# An antibody Fv against an Smr/MutS family protein

The surface that the binder covered was made mostly of loops, bordered by helices. It offered an exposed hydrophobic patch, with polar side chains on one flank and a largely charged loop on the other. The target was an Smr/MutS family protein, possibly a single domain of it, from an uncultured Butyricicoccus species, and the binder was an antibody Fv of 238 residues.

Target sequence: MKDYRIVNLELNHPAVRDMPARIEKELRQARGHQIRVLKFIHGYGSTGRGGKLRPAVRQVLDRACAAGQIICYVPGERFSIFDTDTQRALQACAELRRDPDLERHNNGVTFVLLSLR

Starting design: VH: EVQLVESGAEVKKPGASVKVSCKASGYTSTDYGIHWVRQAPGQRLEWMGWISFKSGIKKYSQKFQDRVTITRDTSASTAYMELSSLRSEDTAIYYCARRDSEPGGGGGGYASYDFAYWGQGTLVTVSS VL: QSALTQPASVSGSPGQSITISCTGTSSFFGPPSYVSWFQQHPGKAPKLMLYDDTERPSGVSSRFSGSKSGNTASLTISGLQAEDEADYYCSSIIGNLELVFGGGTKLTVL

Here is the predicted structure of the unmutated complex.
């Protein structure tokens, strides 16, 4: 049973302006497949598109959280066993415990908690 | 000024329980979690667990999970660690500690400074 | 099955540099994520000296420096002074999602 999904948003020359529609699509598909945690890889820094993707992705997720469409999200730099939202995600999704970014402060990823079950 | 003040020393018999308190001051207690770390005489530091002050969510060390209970009272800005079924090897100094980052309380900002703030330690002696 | 291994003791003379190592010892856990270092004088609570492998908290002397290569982290103390005599512990989160401390290293200043 797959309840953890990873989506690499940096693939295929992504446009920042397309992120709202892309994220909404990924959220709908993840719910349809009963995904509990969705990991977005968007990069960071000034090289390539990662420096511009991160704020666009997180702005969409801020709105999704405010609208009740997601429970919360965890920035990769905050992805720690001593973070409240990380603990909620780990309790919901056991596979997340083996993610190599745990405790690594990876600015280039963001974790979305879709469901607690 | 951030301060963590622990309850006084305890003497217990084997089989009893002990509950150590840690009162936080000098900051908004719901912005940070509290960790418990013990040190037996001449031994290494041992992490026992953590509680989010805001949510009450906890994580326990596998070694202690069957005997430790960590709680908090947000109105008193106080965390508690209770260790049950005490044995002589539980004789130790019990510290509470806080990290210098805001992993559970803040928005997007992040700095992980690790245990910058410690209580004074509570000696628990387990003897017959 | 120790996750973080430190030498039991190290010694140096005033003015020298010394290095204390901290090595992940289980292939099961891999290298530690980020390593912190703590100094502990007798009867006192630990004091944070380094975090995130190399970073110093405000108020910690630049004589204390850190590095990490592979699964080994190092604490280097330059210009060794008598007050540096203490126990030193590394810590990290390991692969089983446990926060662990190394066994500690007693530093003696001769």
């Amino acid at each position: 049973m797959k309840d953890y999904r990873i989506v690499n948003l940096e693939l295929n020359h992504p446009a920042v302006r397309d992120m709202p529609a892309r994220i909404e699509k990924e959220l709908r598909q993840a719910r349809g497949h009963q995904i509990r945690v969705l990991k977005f890889i968007h990069g960071y820094g000034s090289t390539g598109r990662g420096g511009k993707l991160r704020p666009a992705v997180r702005q969409v997720l801020d709105r999704a959280c405010a609208a009740g469409q997601i429970i919360c999200y965890v920035p990769g730099e905050r992805f720690s066993i001593f973070d409240t939202d990380t603990q909620r995600a780990l309790q919901a999704c056991a596979e997340l415990r083996r993610d190599p970014d745990l405790e690594r402060h990876n600015n280039g990823v963001t974790f979305v908690l879709l469901s607690l079950r | 000024e951030v301060q963590l003040v622990e309850s006084g020393a305890e003497v217990k018999k084997p089989g009893a329980s002990v509950k150590v308190s840690c009162k936080a001051s000098g900051y908004t207690s719901t912005d940070y979690g509290i960790h418990w770390v013990r040190q037996a005489p001449g031994q290494r530091l041992e992490w026992m667990g953590w509680i989010s002050f805001k949510s009450g969510i906890k994580k326990y060390s596998q070694k202690f999970q069957d005997r430790v209970t960590i709680t908090r009272d947000t109105s008193a800005s106080t965390a508690y660690m209770e260790l049950s079924s005490l044995r002589s090897e539980d004789t130790a100094i019990y510290y509470c500690a806080r990290r210098d980052s805001e992993p559970g309380g803040g928005g997007g900002g992040y700095a992980s400074y690790d245990f910058a703030y410690w209580g004074q330690g509570t000696l628990v002696t387990v003897s017959s | 099955q120790s996750a973080l291994t430190q030498p039991a003791s190290v010694s140096g003379s005033p003015g020298q540099s010394i290095t204390i190592s901290c090595t992940g010892t289980s292939s099961f856990f891999g290298p530690p994520s980020y390593v912190s270092w703590f100094q502990q004088h007798p009867g006192k609570a630990p004091k944070l000296m380094l975090y995130d492998d190399t970073e110093r908290p405000s108020g910690v002397s630049s004589r204390f420096s850190g590095s990490k290569s592979g699964n080994t982290a190092s604490l280097t103390i330059s210009g060794l002074q008598a007050e540096d005599e203490a126990d030193y512990y590394c810590s990290s989160i390991i692969g089983n999602l446990e926060l662990v401390f190394g066994g500690g290293t007693k530093l003696t200043v001769l």

All structures and outcomes here came from computational prediction rather than measurement, so real binding may differ. Residues are numbered sequentially along each chain, without an antibody numbering scheme. Binder residues are marked heavy or light, and all others belong to the target.

In the starting design, target Phe82 lay among heavy His35, Trp47, Trp50 and Arg99 and light Ile93 and Leu99. Its neighbour, target Ile81, met heavy Lys59 and light Ile93 and Leu97. On the polar flank, heavy Ser52 hydrogen-bonded to target Thr84, and heavy Ile57 rested against target Gln87 and Arg88. On the other flank, light Tyr34 lay along target Glu103, Arg104 and His105.

Each step made one mutation in the baseline, meaning the best design up to that point.

## The pocket around target Phe82

In step 1, the binder with heavy Trp50→Leu was predicted to underperform the baseline by a wide margin. The tryptophan, in CDR-H2, had pressed against target Phe82 and Gln87, whereas the leucine variant could not be placed on the target with confidence. Leucine is hydrophobic too, but it probably could not replace the broad, flat face of an indole. The tryptophan stayed.

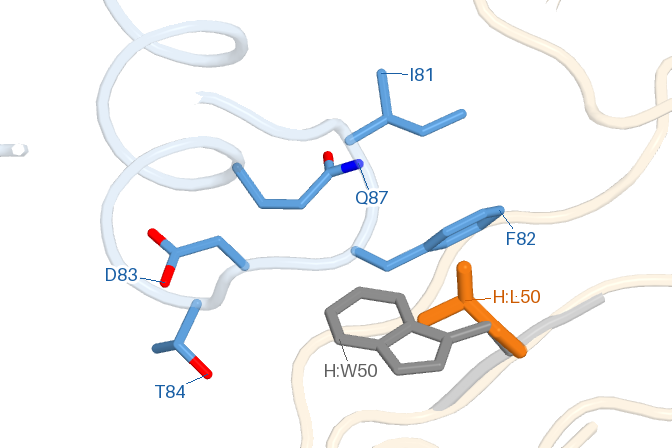
Heavy Trp50→Leu is laid onto the earlier pose, with the old side chain in gray, the new one in orange, and target Ile81, Phe82, Asp83, Thr84 and Gln87 in blue. Here and below, any dashes link polar atoms that lie close in one sampled model; the text goes by what most predictions agree on, which may be fewer bonds.

In step 2, according to the model, heavy His35→Val probably lowered affinity sharply. This CDR-H1 histidine had also touched target Phe82, and with valine no reliable binding arrangement emerged. A short, branched side chain may have left a gap beside the phenyl ring. The starting design remained the baseline.

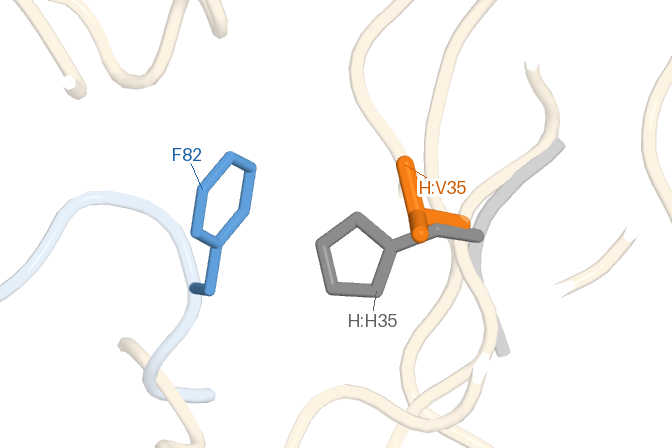
Heavy His35→Val is laid onto the earlier pose beside target Phe82.

## CDR-H3 and the target's loops

Heavy Pro103→Glu, in step 3, was expected to raise affinity for the target. The proline had only grazed target Arg78, and the glutamate made no lasting contact, so there was no salt bridge to credit. The changes appeared elsewhere: heavy Ser55 now touched and hydrogen-bonded to target Thr84, heavy Tyr113 gained a hydrogen bond to target Glu103, and heavy Arg99 left target Phe82. Removing proline's backbone constraint may have let the loops settle differently. This mutation entered the baseline.

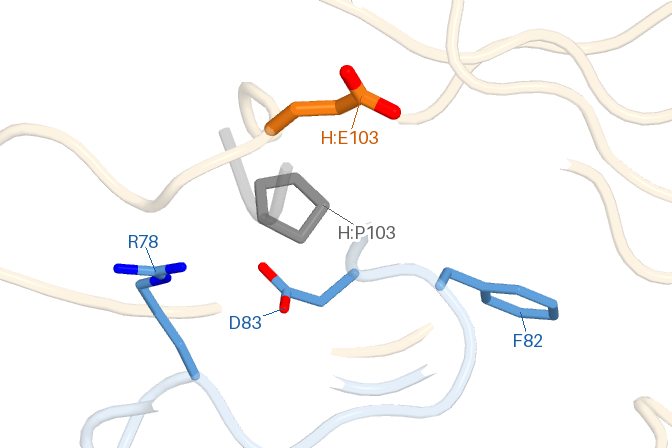
Heavy Pro103→Glu is shown with target Arg78, Phe82 and Asp83.

In step 4, the binder with heavy Tyr110→His roughly matched the baseline in predicted binding. Both rings lay against target His105, and light Ser33 picked up a contact with target Glu103. The smaller ring apparently did much the same job as the larger one, and the mutation was not kept.

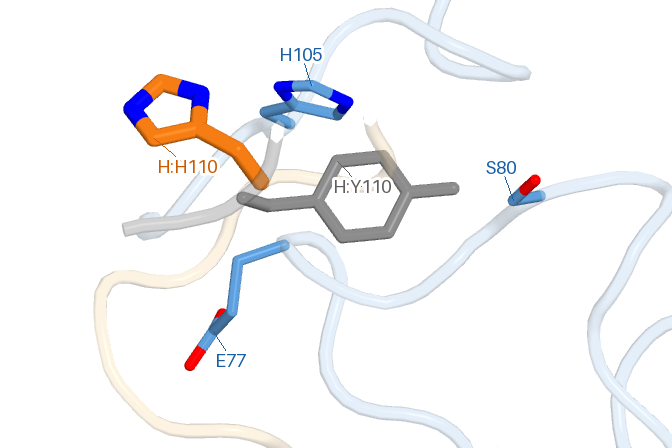
Heavy Tyr110→His is shown with target Glu77, Ser80 and His105.

In step 5, the model suggested that heavy Tyr110→Phe did little to alter affinity. The phenylalanine lost the contact with target His105, and the binder shifted on the target. Heavy Arg99 returned to target Phe82 and light Tyr34 gained a hydrogen bond to the backbone of target Arg104, while heavy Tyr113 lost its bond to target Glu103. These gains and losses may have cancelled, an example of how different contacts can yield similar predictions. The tyrosine was retained.

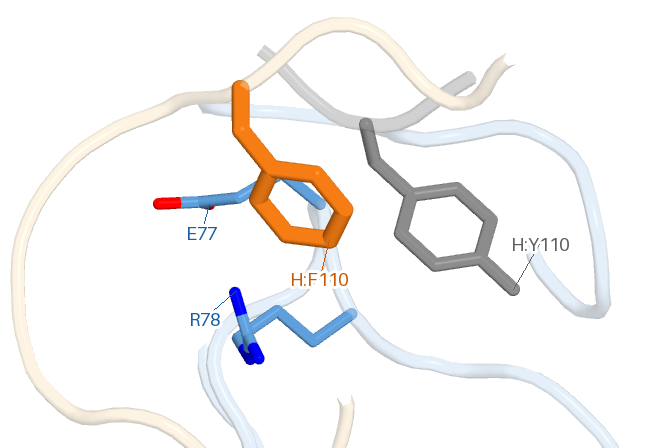
Heavy Tyr110→Phe is shown near target Glu77 and Arg78, with the old binder laid onto the new pose.

## CDR-H2 and the helix beside the pocket

Heavy Trp50→Phe, in step 6, was expected to lower affinity greatly. In this baseline the tryptophan spanned target Phe82, Asp83 and Gln87, but with phenylalanine the model found no convincing placement for the binder. Taken with the leucine result, this suggested that neither hydrophobicity nor an aromatic ring was enough, and that the size and shape of the indole mattered. The mutation was dropped.

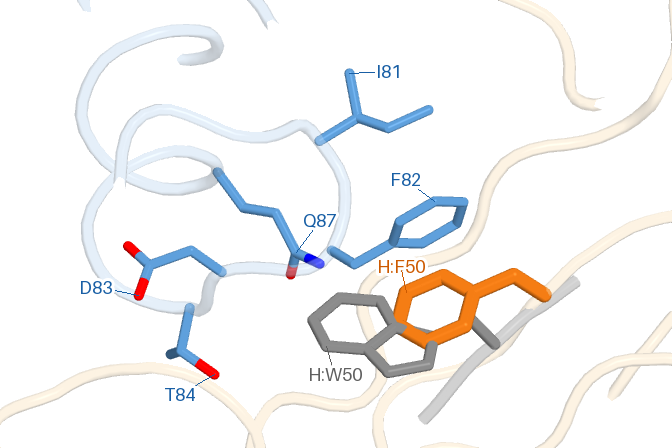
Heavy Trp50→Phe is shown with target Ile81, Phe82, Asp83, Thr84 and Gln87.

In step 7, the binder with heavy Ile57→Lys fell far short of the baseline in computed binding. The isoleucine had leaned on target Thr84 and Gln87, and the lysine variant had no dependable pose. Polar residues also offer carbon surfaces, which a compact hydrophobic side chain can cover. Lysine probably fitted these less well, and its charge may have been unwelcome near target Arg88. The isoleucine stayed.

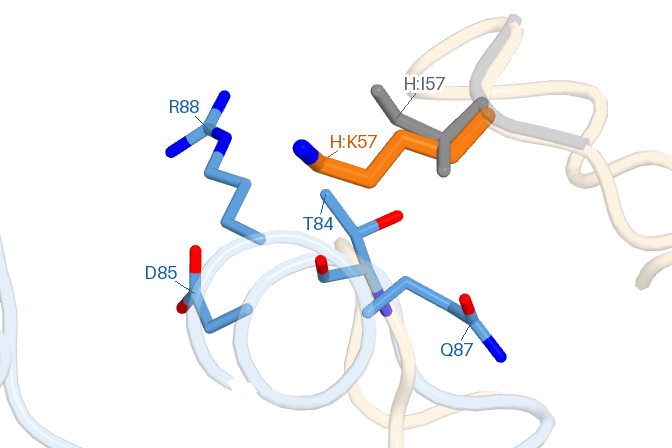
Heavy Ile57→Lys is laid onto the earlier pose near target Thr84, Asp85, Gln87 and Arg88.

In step 8, by the model's estimate, heavy Lys58→Thr probably left affinity about where it was. The lysine had only brushed target Gln91, and the threonine made no consistent contact. Although next to heavy Ile57 in sequence, this position seemed to contribute little to the interface. The baseline was unchanged.

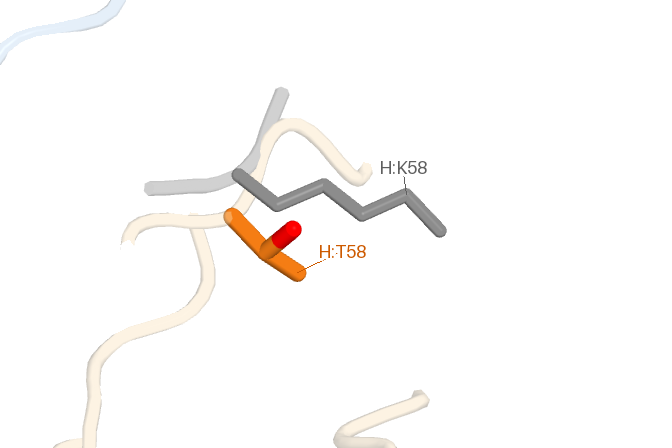
Heavy Lys58→Thr is shown with no target residue close enough to be drawn.

## CDR-H3 and the light-chain loops

Heavy Gly108→Ser, in step 9, was expected to increase affinity. Neither residue held a contact with the target, so the contacts did not explain the gain. One possibility is that serine narrowed the range of shapes open to this glycine-rich stretch of CDR-H3. The mutation was carried forward alongside heavy Pro103→Glu.

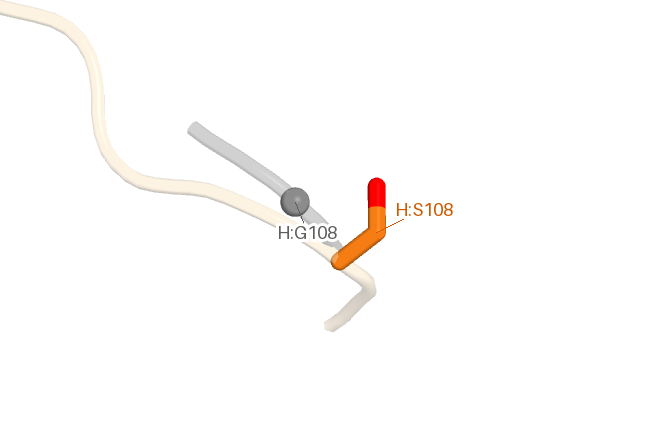
Heavy Gly108→Ser is shown without target residues, as none lies close enough.

In step 10, the binder with light Pro32→Asn was predicted to bind about as well as the baseline. In CDR-L1, the proline had made only glancing contact with target Arg104, whereas the asparagine lay against it more fully. The closer contact brought no evident benefit, perhaps because a flexible arginine offers little reward for packing alone. The proline was kept.

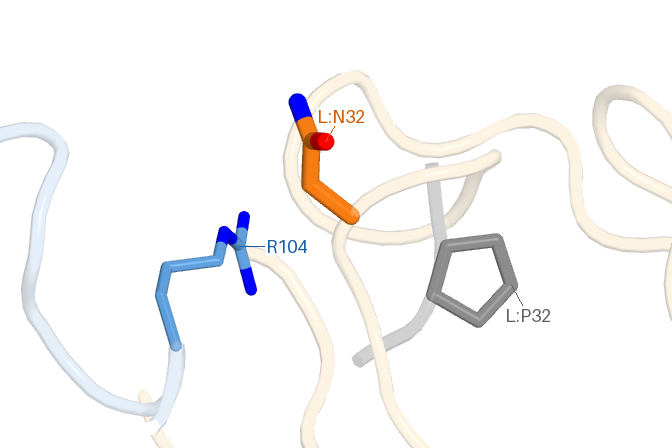
Light Pro32→Asn is shown beside target Arg104, with the old binder laid onto the new pose.

In step 11, the model indicated that heavy Tyr113→Ile probably boosted affinity. This CDR-H3 tyrosine had touched target Phe82 and Glu103 and hydrogen-bonded to the latter, while the isoleucine kept only the contact with Phe82. A branched aliphatic side chain may have fitted better against the phenyl ring. The lost hydrogen bond may also have been worth little, since water competes for such partners. The mutation joined the baseline.

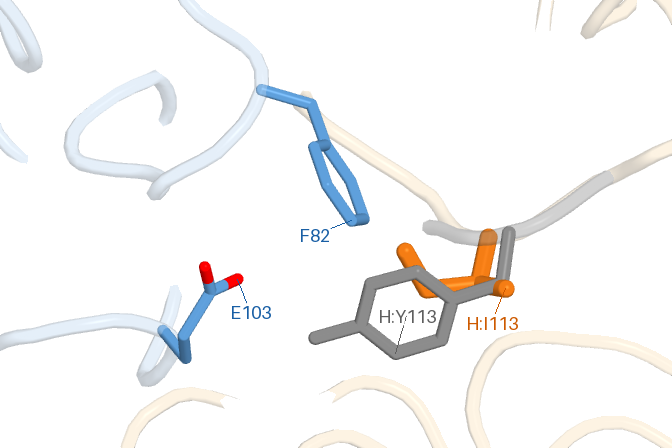
Heavy Tyr113→Ile is shown with target Phe82 and Glu103.

Light Asp52→Pro, in step 12, was expected to reduce affinity severely. The aspartate, in CDR-L2, had scarcely reached target His105, and the proline made no stable contact. Further away, light Pro31 lost its backbone hydrogen bond to target Arg104, and light Ile93 came off target Phe82. Proline restricts the backbone and lacks an amide hydrogen, so it may have disturbed the neighbouring light-chain loops. It was not adopted.

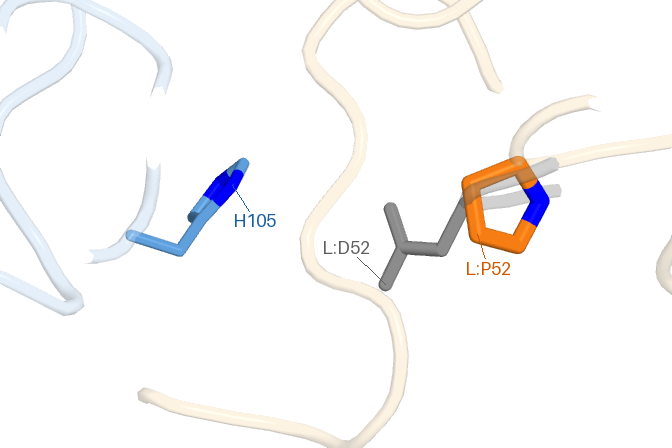
Light Asp52→Pro is shown with target His105.

In step 13, the binder with heavy Asp100→Gly was modelled as much weaker than the baseline. Neither residue at this CDR-H3 position steadily engaged the target. Heavy Ser112 gained a contact with target His105, as did light Pro32 and Tyr34 with target Glu103, but the backbone hydrogen bond from light Pro31 to target Arg104 was lost again. The aspartate may have supported the loop's shape from within, a role that the added contacts could not replace. It remained in the baseline.

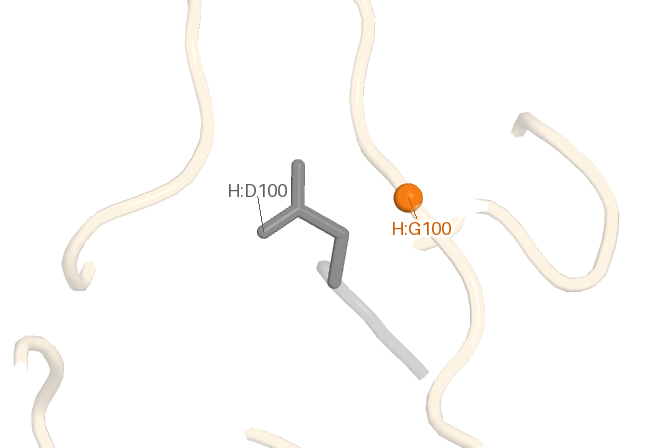
Heavy Asp100→Gly is shown with no target residue near enough to appear.

In step 14, according to the model, heavy Gly104→Ile probably cost a great deal of affinity. The glycine had lightly touched target Arg78 and Asp83, and with isoleucine the binder's position became uncertain. A bulky side chain may have found no room there, or CDR-H3 may have needed backbone angles that only glycine adopts easily. The mutation was discarded.

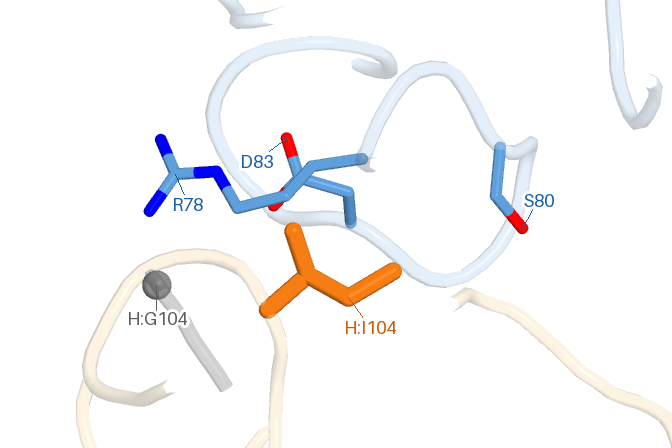
Heavy Gly104→Ile is shown with target Arg78, Ser80 and Asp83.

## The whole interface

The best design carried heavy Pro103→Glu + heavy Gly108→Ser + heavy Tyr113→Ile, all in CDR-H3. It was predicted to bind far better than the starting design, although its modelled interface was only moderately confident.

Final design: VH: EVQLVESGAEVKKPGASVKVSCKASGYTSTDYGIHWVRQAPGQRLEWMGWISFKSGIKKYSQKFQDRVTITRDTSASTAYMELSSLRSEDTAIYYCARRDSEEGGGGSGYASIDFAYWGQGTLVTVSS VL: QSALTQPASVSGSPGQSITISCTGTSSFFGPPSYVSWFQQHPGKAPKLMLYDDTERPSGVSSRFSGSKSGNTASLTISGLQAEDEADYYCSSIIGNLELVFGGGTKLTVL

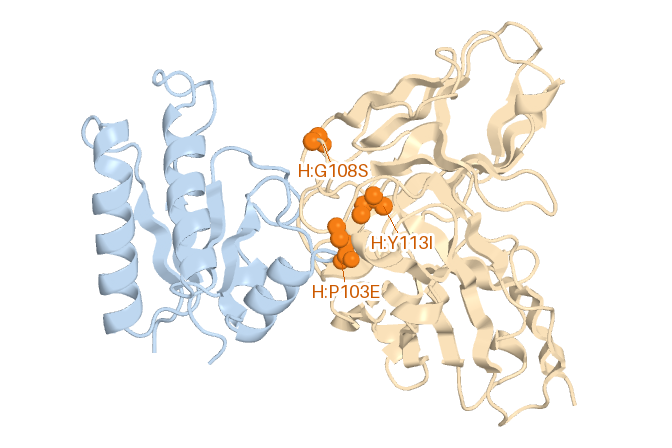
The whole final complex is shown with the target in pale blue, the binder in pale orange, and the side chains that differ from the start as orange spheres.

The predictions favored a close, largely hydrophobic enclosure for target Phe82, formed by heavy His35, Trp47, Trp50 and Ile113 and light Ile93 and Leu99. Among the residues tried, they preferred the full indole at heavy 50, histidine over valine at heavy 35, and isoleucine over tyrosine at heavy 113. Heavy Lys59 and light Ile93 and Leu97 covered target Ile81, though these positions were never varied.

On the helical flank, the favored design set hydrophobic heavy Ile57 against target Gln87, while the small polar heavy Ser52 and Ser55 hydrogen-bonded to target Thr84. Across the pocket, light Pro31, Pro32 and Tyr34 hydrogen-bonded to target Arg104. The backbone of heavy Ala111 bonded to target Glu77 and His105, and heavy Tyr110 to target Asn107, although other rings at heavy 110 had done about as well in an earlier baseline.

The predictions disfavored smaller side chains at heavy 35 and 50, lysine at heavy 57, and proline at light 52. In CDR-H3, where residues mattered even with little or no target contact, they favored keeping heavy Asp100 and the small heavy Gly104, with glutamate at heavy 103 and serine at heavy 108.